The target is a 4-vinyl reductase 4VR domain-containing protein from Chloroflexota.

Target sequence: MTQVQFPLPVLRKFVETLSTELGHDTATAVIKKTGLPKEWMHDDNFANLNNEQSALAYARLQSALRAYYGRGARGILLRIGTKLWSHLLEDASFGIKAQAAVIRGLPKSLRRKQALDLLGKILSANKNDITTHTLDLDLLLVDSTSPTTLKQTDDTPICFVTFGLIRECLFWAVGEEHDIEERACKAMGARQCEFKITIGG

Starting binder sequence: GLKADLKPLFDKFMVAFKAAPDDEKLMVLVNFINDFFDLVDEHGPTEDAEAMFEDLHKVMKRIAKDGPGPSDTAILEEIGEKYLN

This is the structural model for those sequences.
């Protein structure tokens, strides 16, 4: 039986970004609202978690943020996702940084898919958890295990951090804004989370 | 080590590069470079790995600008010989 997994280093960077964007006191309150064990925290961040625990923490943090901010949660989560991209790249491994450099050397028409593939690699605990596909003239990013939605149910899409990451990753790659829609969300009962990126023709 | 894992990956890449249509060769090379860096992250960077990347990256940038040329296969084979044998 496969459990949902998420990389601990990405979770840790998410908490750092959350703390920077909201301030220490608010971040502490949000972390407490998760109901996660106190022993998962060391020096105000998660430590020594396996990838299954990291996925649970990632889902619970976003749920706690949605409860804390109510109707304002979407904007806050989008902003955190936007900031998270640059933080992930800054602290990335040698290989990830080198792949980012390769992407920036490609013709712009090839950069978008390669950038989303790199984002998927950074966010994935396992190969192919996140994949990007050509859909006519557009792109489709598929998050098959969707750590954000772990044990979550909602009547609207909720993957606002991933949305912000996609938006900023694409802006980093080509310097352009894109229309993005989470057209399917596991929290709504879909098989997987799907993000359609409109490129157009 | 890194060479041992990289050699079979490079050999498969060369087969794929030779077989690919010209308009697909750039992405075959980019996909190899991505796999190359996954192995480098797994084993740790070395001076030889960084040098091999510099040589591969030059080929990639020229193909991205001008398209594949008749000498690219030989240049890539020389890179493999220099760093993997």
């Amino acid at each position: 039986m496969t459990q949902v997994q998420f990389p601990l280093p990405v979770l840790r960077k998410f908490v750092e970004t959350l703390s920077t964007e909201l301030g220490h006191d608010t971040a502490t309150a949000v972390i407490k609202k998760t109901g996660l064990p106190k022993e998962w925290m060391h020096d105000d961040n998660f430590a020594n978690l396996n990838n299954e625990q990291s996925a649970l923490a990632y889902a619970r943090l976003q749920s706690a943020l949605r409860a804390y901010y109510g109707r304002g949660a979407r904007g806050i989560l989008l902003r955190i996702g936007t900031k998270l991209w640059s933080h992930l790249l800054e602290d990335a491994s040698f290989g990830i940084k080198a792949q980012a450099a390769v992407i920036r050397g490609l013709p712009k028409s090839l950069r978008r898919k390669q950038a989303l593939d790199l984002l998927g690699k950074i966010l994935s605990a396992n190969k192919n958890d996140i994949t990007t596909h050509t859909l006519d003239l557009d792109l489709l990013l598929v998050d098959s295990t969707s750590p954000t939605t772990l044990k979550q149910t909602d009547d609207t899409p909720i993957c606002f951090v991933t949305f912000g990451l996609i938006r900023e990753c694409l802006f980093w790659a080509v310097g352009e804004e894109h229309d993005i829609e989470e057209r399917a969300c596991k929290a709504m009962g879909a098989r997987q989370c799907e993000f359609k990126i409109t490129i157009g023709g | 080590g890194l060479k041992a894992d990289l050699k079979p990956l490079f050999d498969k890449f060369m087969v794929a590069f030779k077989a690919a249509p010209d308009d697909e060769k750039l992405m075959v090379l980019v996909n190899f470079i991505n796999d190359f860096f996954d192995l480098v992250d797994e084993h740790g960077p070395t001076e030889d790995a960084e040098a091999m990347f510099e040589d591969l990256h030059k080929v990639m940038k020229r193909i991205a600008k001008d398209g594949p040329g008749p000498s690219d296969t030989a240049i890539l084979e020389e890179i493999g010989e220099k760093y993997l044998n």

All structures and binding outcomes described here are computed predictions, not measurements.

## Design 1: positions 26 and 41

Changing L to Y at position 26 and D to Y at position 41, both in binder helix 2, is expected to hurt badly. Y26 only grazes the target, as the leucine does. D41 hydrogen-bonds to target S93 and the backbone of G95, whereas Y41 rests against target K121. Binder V40 and P45 also lose contact with target F94, which may add to the damage. The starting binder remains the template, the best design so far.

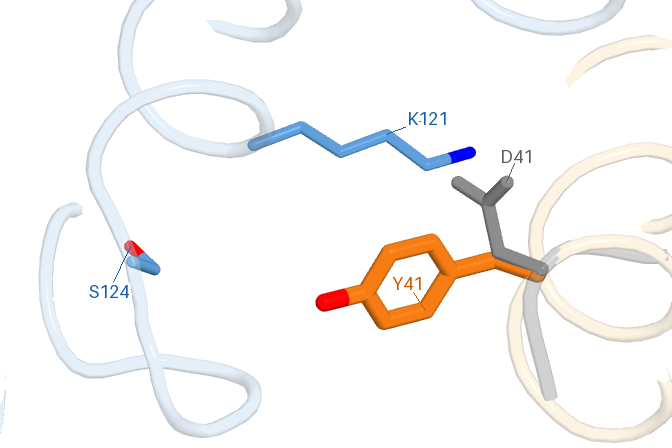
D to Y at position 41 near target K121 and S124, with the old binder overlaid on the new pose (old side chain gray, new orange, target residues blue). The close-ups each come from a single predicted structure, whose polar contacts are dashed; the text follows the consensus of the predictions, so the two can differ.

## Design 2: positions 26 and 50

For L to R at position 26 with E to L at position 50, the predicted effect is strongly negative. R26 settles against target P107, which the leucine only brushes, and position 50 in helix 3 keeps touching target F94. The contacts don't explain the drop.

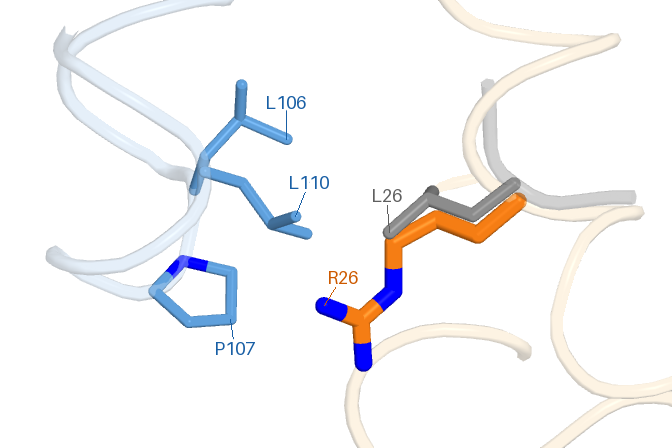
L to R at position 26, beside target L106, P107 and L110.

## Design 3: positions 37 and 40

This design combines F to R at position 37 with V to F at position 40, and is expected to hurt binding greatly. In the template's helix 2, F37 lies across target F94, G95, A98 and Q99, and V40 touches F94. The variant cannot be placed reliably on the target. A charge on this largely nonpolar patch is a plausible cause, as is crowding at position 40.

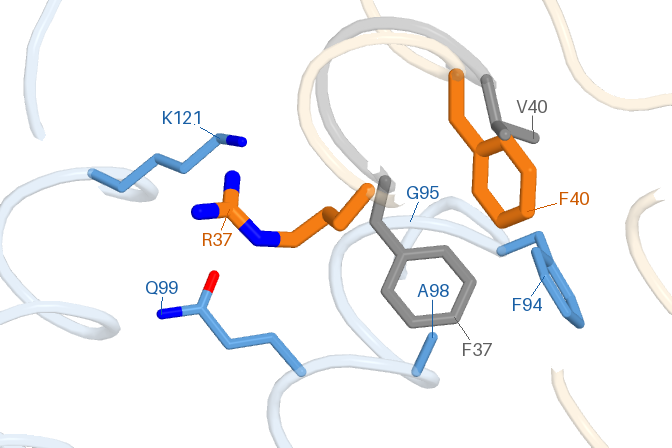
F to R at position 37 and V to F at position 40, with target F94, G95, A98, Q99 and K121.

## Design 4: position 70

P to A at position 70 is predicted to be about neutral. Neither side chain makes lasting contact with the target from this loop, and the template keeps its proline.

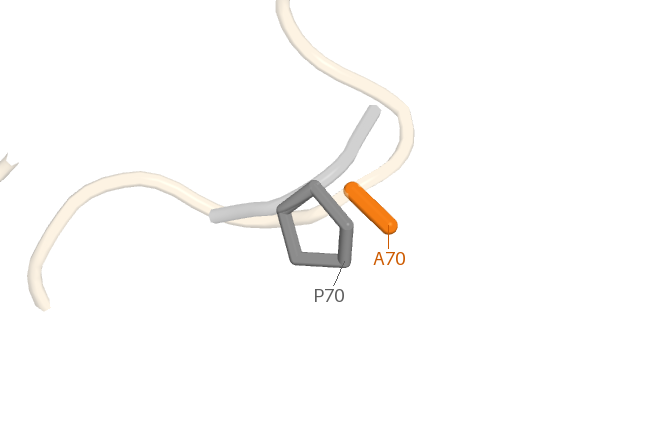
P to A at position 70, with no target residue near enough to show.

## Design 5: positions 34 and 38

A large negative effect is predicted for N to D at position 34 plus D to L at position 38, both in helix 2. N34 hydrogen-bonds to target Q114, which D34 merely skims. D38 makes a hydrogen bond to target Q99 and a salt bridge to K121, while L38 finds no stable partner. Losing these polar links probably matters, though neither change is isolated.

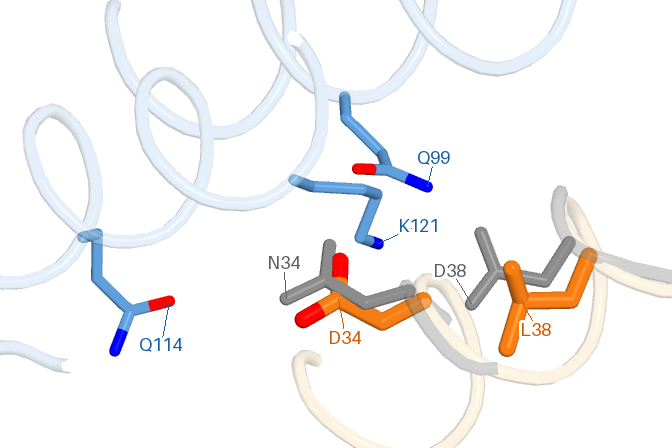
N to D at position 34 and D to L at position 38, near target Q99, Q114 and K121.

## Design 6: position 26

On its own, L to S at position 26 is expected to hurt severely. L26 only lightly touches target L106, P107 and L110, yet with serine no dependable binding arrangement emerges. The leucine may shelter this greasy edge or support the binder's own fold.

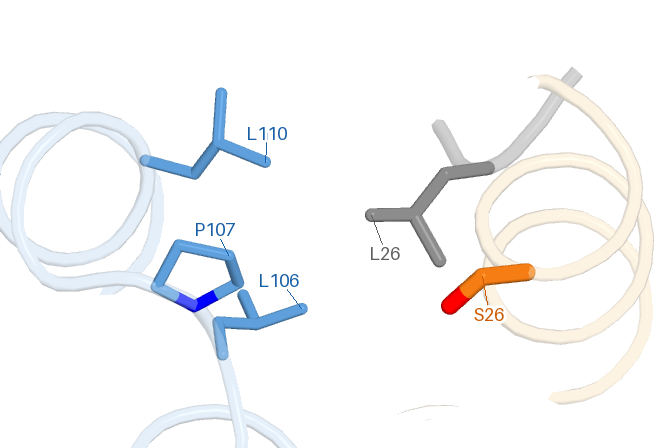
L to S at position 26, facing target L106, P107 and L110.

## Design 7: position 38

With D to P at position 38, the predicted effect is negative. The hydrogen bond to target Q99 and salt bridge to K121 give way to a faint contact with K121, and binder F37 shifts from target F94 to V102. Proline lacks a backbone NH, so it may also distort helix 2.

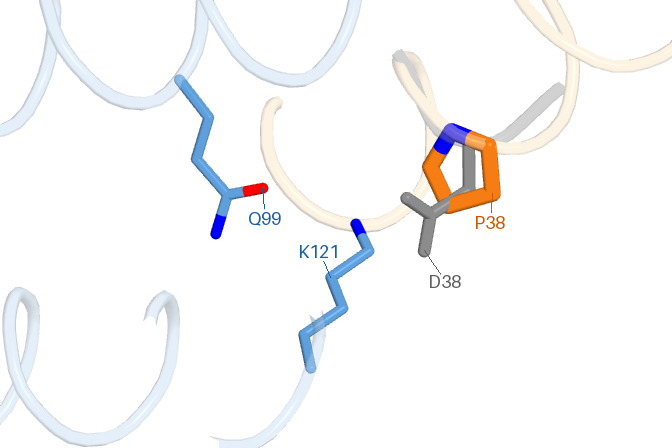
D to P at position 38, with target Q99 and K121.

## Design 8: position 38

D to W at position 38 is expected to help. The aspartate's polar links disappear, but the tryptophan lies against target K121 and K127. Binder N34 takes over hydrogen bonding to target Q99, and the backbone of binder F37 bonds to K121. Binder D41 leaves target S93 and G95 for a salt bridge with K121, while V40 loses target F94.

A broad ring can pack along lysine's hydrocarbon stem, and the neighbors seem to make up for the lost charge. This becomes the template.

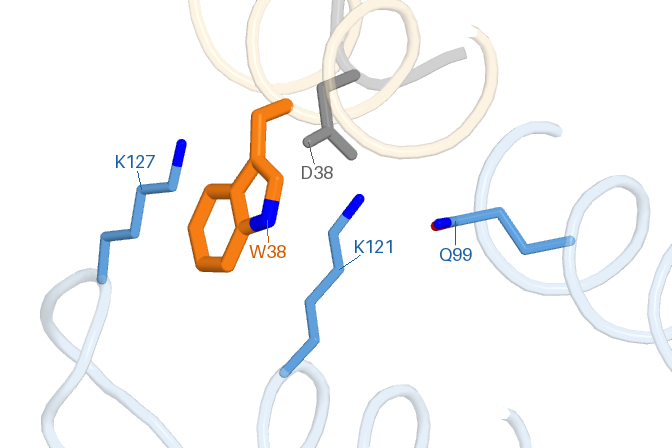
D to W at position 38, among target Q99, K121 and K127.

## Design 9: positions 27 and 37

Pairing M to Y at position 27 with F to Y at position 37 has a strongly negative predicted effect. In the template, M27 on helix 2 touches target L110 and Q114, and F37 covers the patch from target F94 to Q99. The variant's placement is uncertain. Extra bulk at 27 or a buried hydroxyl at 37 could be responsible.

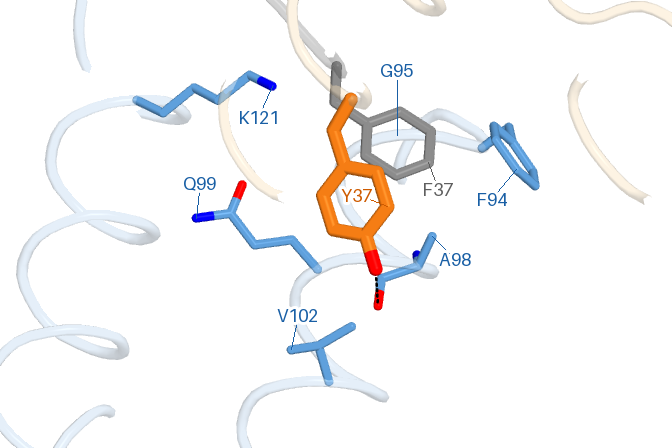
F to Y at position 37, with target F94, G95, A98, Q99, V102 and K121.

## Design 10: positions 30 and 35

V to H at position 30 and D to Y at position 35, both in helix 2, are together expected to hurt a great deal. V30 sits against target V102, and D35 forms a salt bridge with target K127. No trustworthy complex is obtained for the variant, perhaps because it puts a polar ring at a nonpolar contact while removing a charge pair.

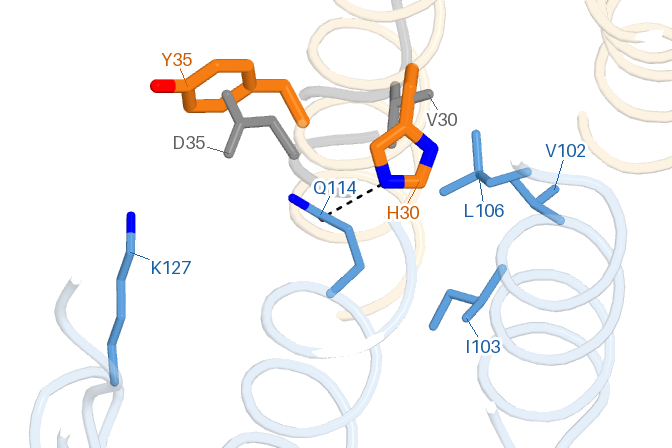
V to H at position 30 and D to Y at position 35, near target V102, I103, L106, Q114 and K127.

## Design 11: positions 26 and 41

The predicted effect of L to Y at position 26 with D to N at position 41 is sharply negative. In this template L26 rests on target L106 and D41 pairs with target K121, a salt bridge that neutral asparagine cannot make. The new contacts cannot be modelled with confidence. Tyrosine at 26 again comes with a change at 41, so their effects remain entangled.

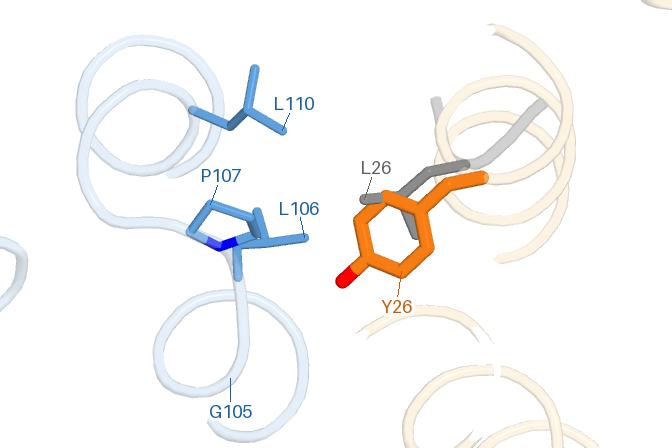
L to Y at position 26, beside target G105, L106, P107 and L110.

## Design 12: positions 50 and 53

In helix 3, E to H at position 50 plus F to S at position 53 is expected to hurt substantially. H50 keeps the contact with target F94. F53 covers target A98 and V102, whereas S53 touches F94 instead. The small serine likely leaves that nonpolar surface poorly covered, though the histidine may contribute too.

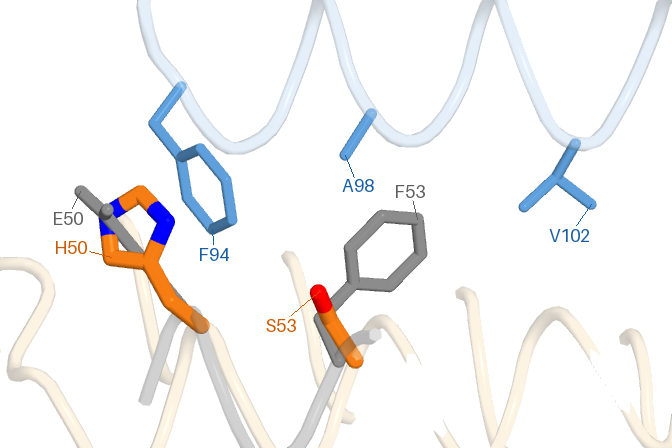
F to S at position 53 and E to H at position 50, with target F94, A98 and V102.

## Design 13: positions 30 and 50

V to M at position 30 and E to V at position 50 give a large negative predicted effect. M30 keeps target V102 and also reaches L106 and Q114, while V50 still meets target F94. Nothing in these contacts accounts for the result, so touching more of the target is no guarantee of improvement.

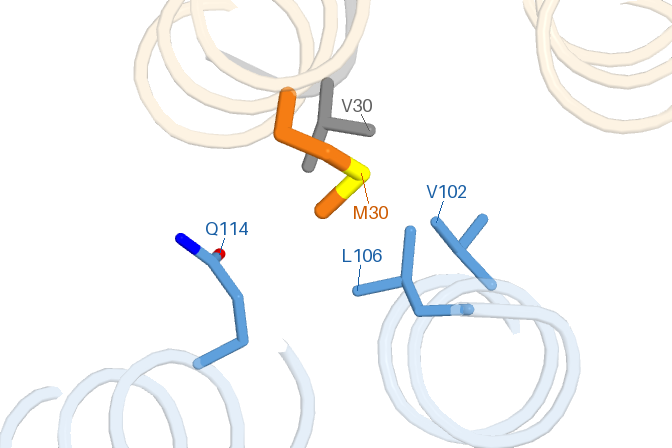
V to M at position 30, next to target V102, L106 and Q114.

## Design 14: positions 33 and 50

For I to L at position 33 with E to K at position 50, the predicted effect is positive. On helix 2, I33 hardly reaches target V102, but L33 packs against it. K50 lies on target F94, as the glutamate does. Binder F37 trades F94 for V102, V40 regains F94, and D41 bonds to target S93 again. The hydrogen bonds from binder N34 to target Q99 and from the F37 backbone to K121 are lost.

Leucine branches farther from the backbone than isoleucine and may fit V102 better, while lysine offers F94 a long hydrocarbon stem. Neither can be credited alone, and both enter the template.

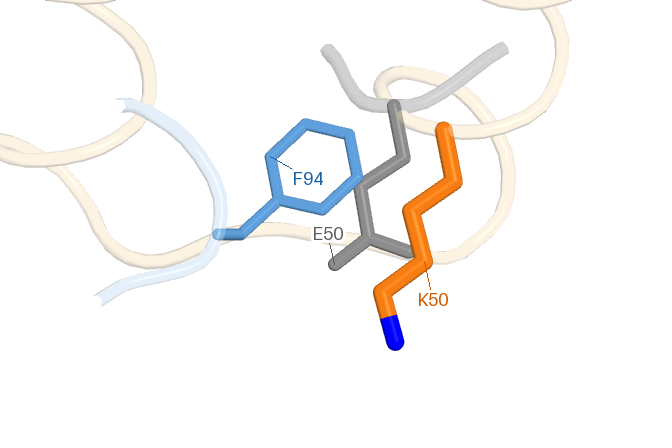
E to K at position 50, against target F94.

## Design 15: position 70

On the updated template, P to A at position 70 is again expected to make little difference. This loop position still has no persistent target contact, and the change is not kept.

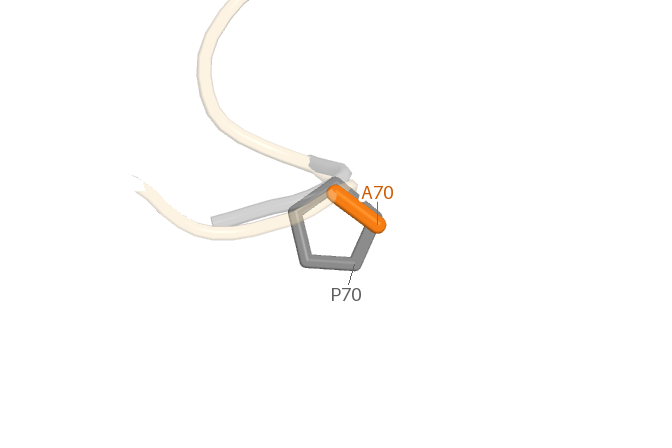
P to A at position 70, with no target residue within drawing range.

## Design 16: positions 38 and 63

W to D at position 38, together with I to L at position 63, is expected to help. Tryptophan's packing on target K121 and K127 is exchanged for a salt bridge to K121, and binder N34 gains contact with target Q99. Position 63 in helix 3 has no consistent target contact with either side chain, so any effect there is presumably indirect. Because the changes come together, this doesn't show that aspartate beats tryptophan. Both are kept.

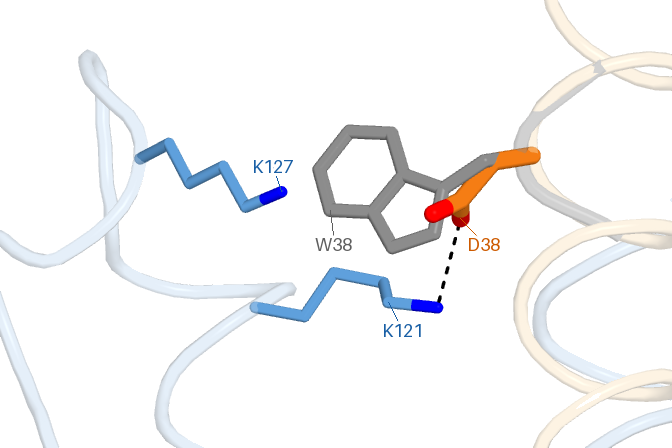
W to D at position 38, with target K121 and K127.

## What the predictions favor

Design 16 is the best overall and is predicted to be far better than the start. It carries I to L at position 33, E to K at position 50 and I to L at position 63, with position 38 back at its original aspartate.

Final binder sequence: GLKADLKPLFDKFMVAFKAAPDDEKLMVLVNFLNDFFDLVDEHGPTEDAKAMFEDLHKVMKRLAKDGPGPSDTAILEEIGEKYLN

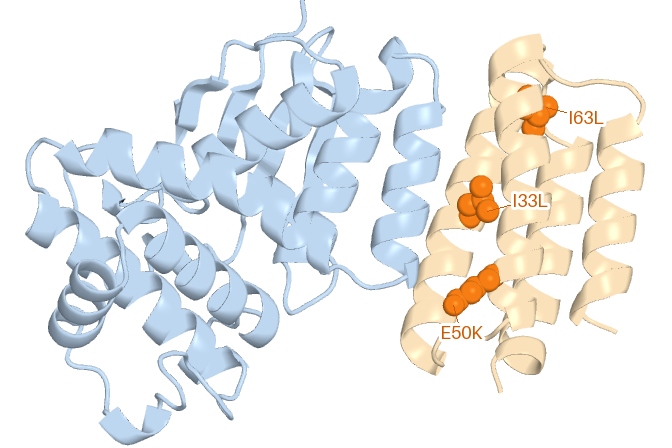
The final complex, with the target pale blue, the binder pale orange and side chains that differ from the start as orange spheres.

The predictions favor a nonpolar face on binder helices 2 and 3 that covers target F94, A98 and V102. Binder F37 and F53 form its aromatic center, and V30, L33 and M60 gather around target V102. At one end, binder V40, P45 and K50 surround target F94. At the other, binder L26 and M27 meet target L106 and L110.

Alongside that face, they favor polar partners: binder N34 for target Q114, D41 for target S93 and the G95 backbone, and a residue at 38 that engages target K121, either aspartate by charge or tryptophan by packing.

The clearest things to avoid are serine at 26 and proline at 38, each tested alone. Paired changes also argue, less directly, against replacing F37 or F53 with more polar residues, enlarging positions 26, 27, 30 or 40, and giving up the polar links at 34 and 41.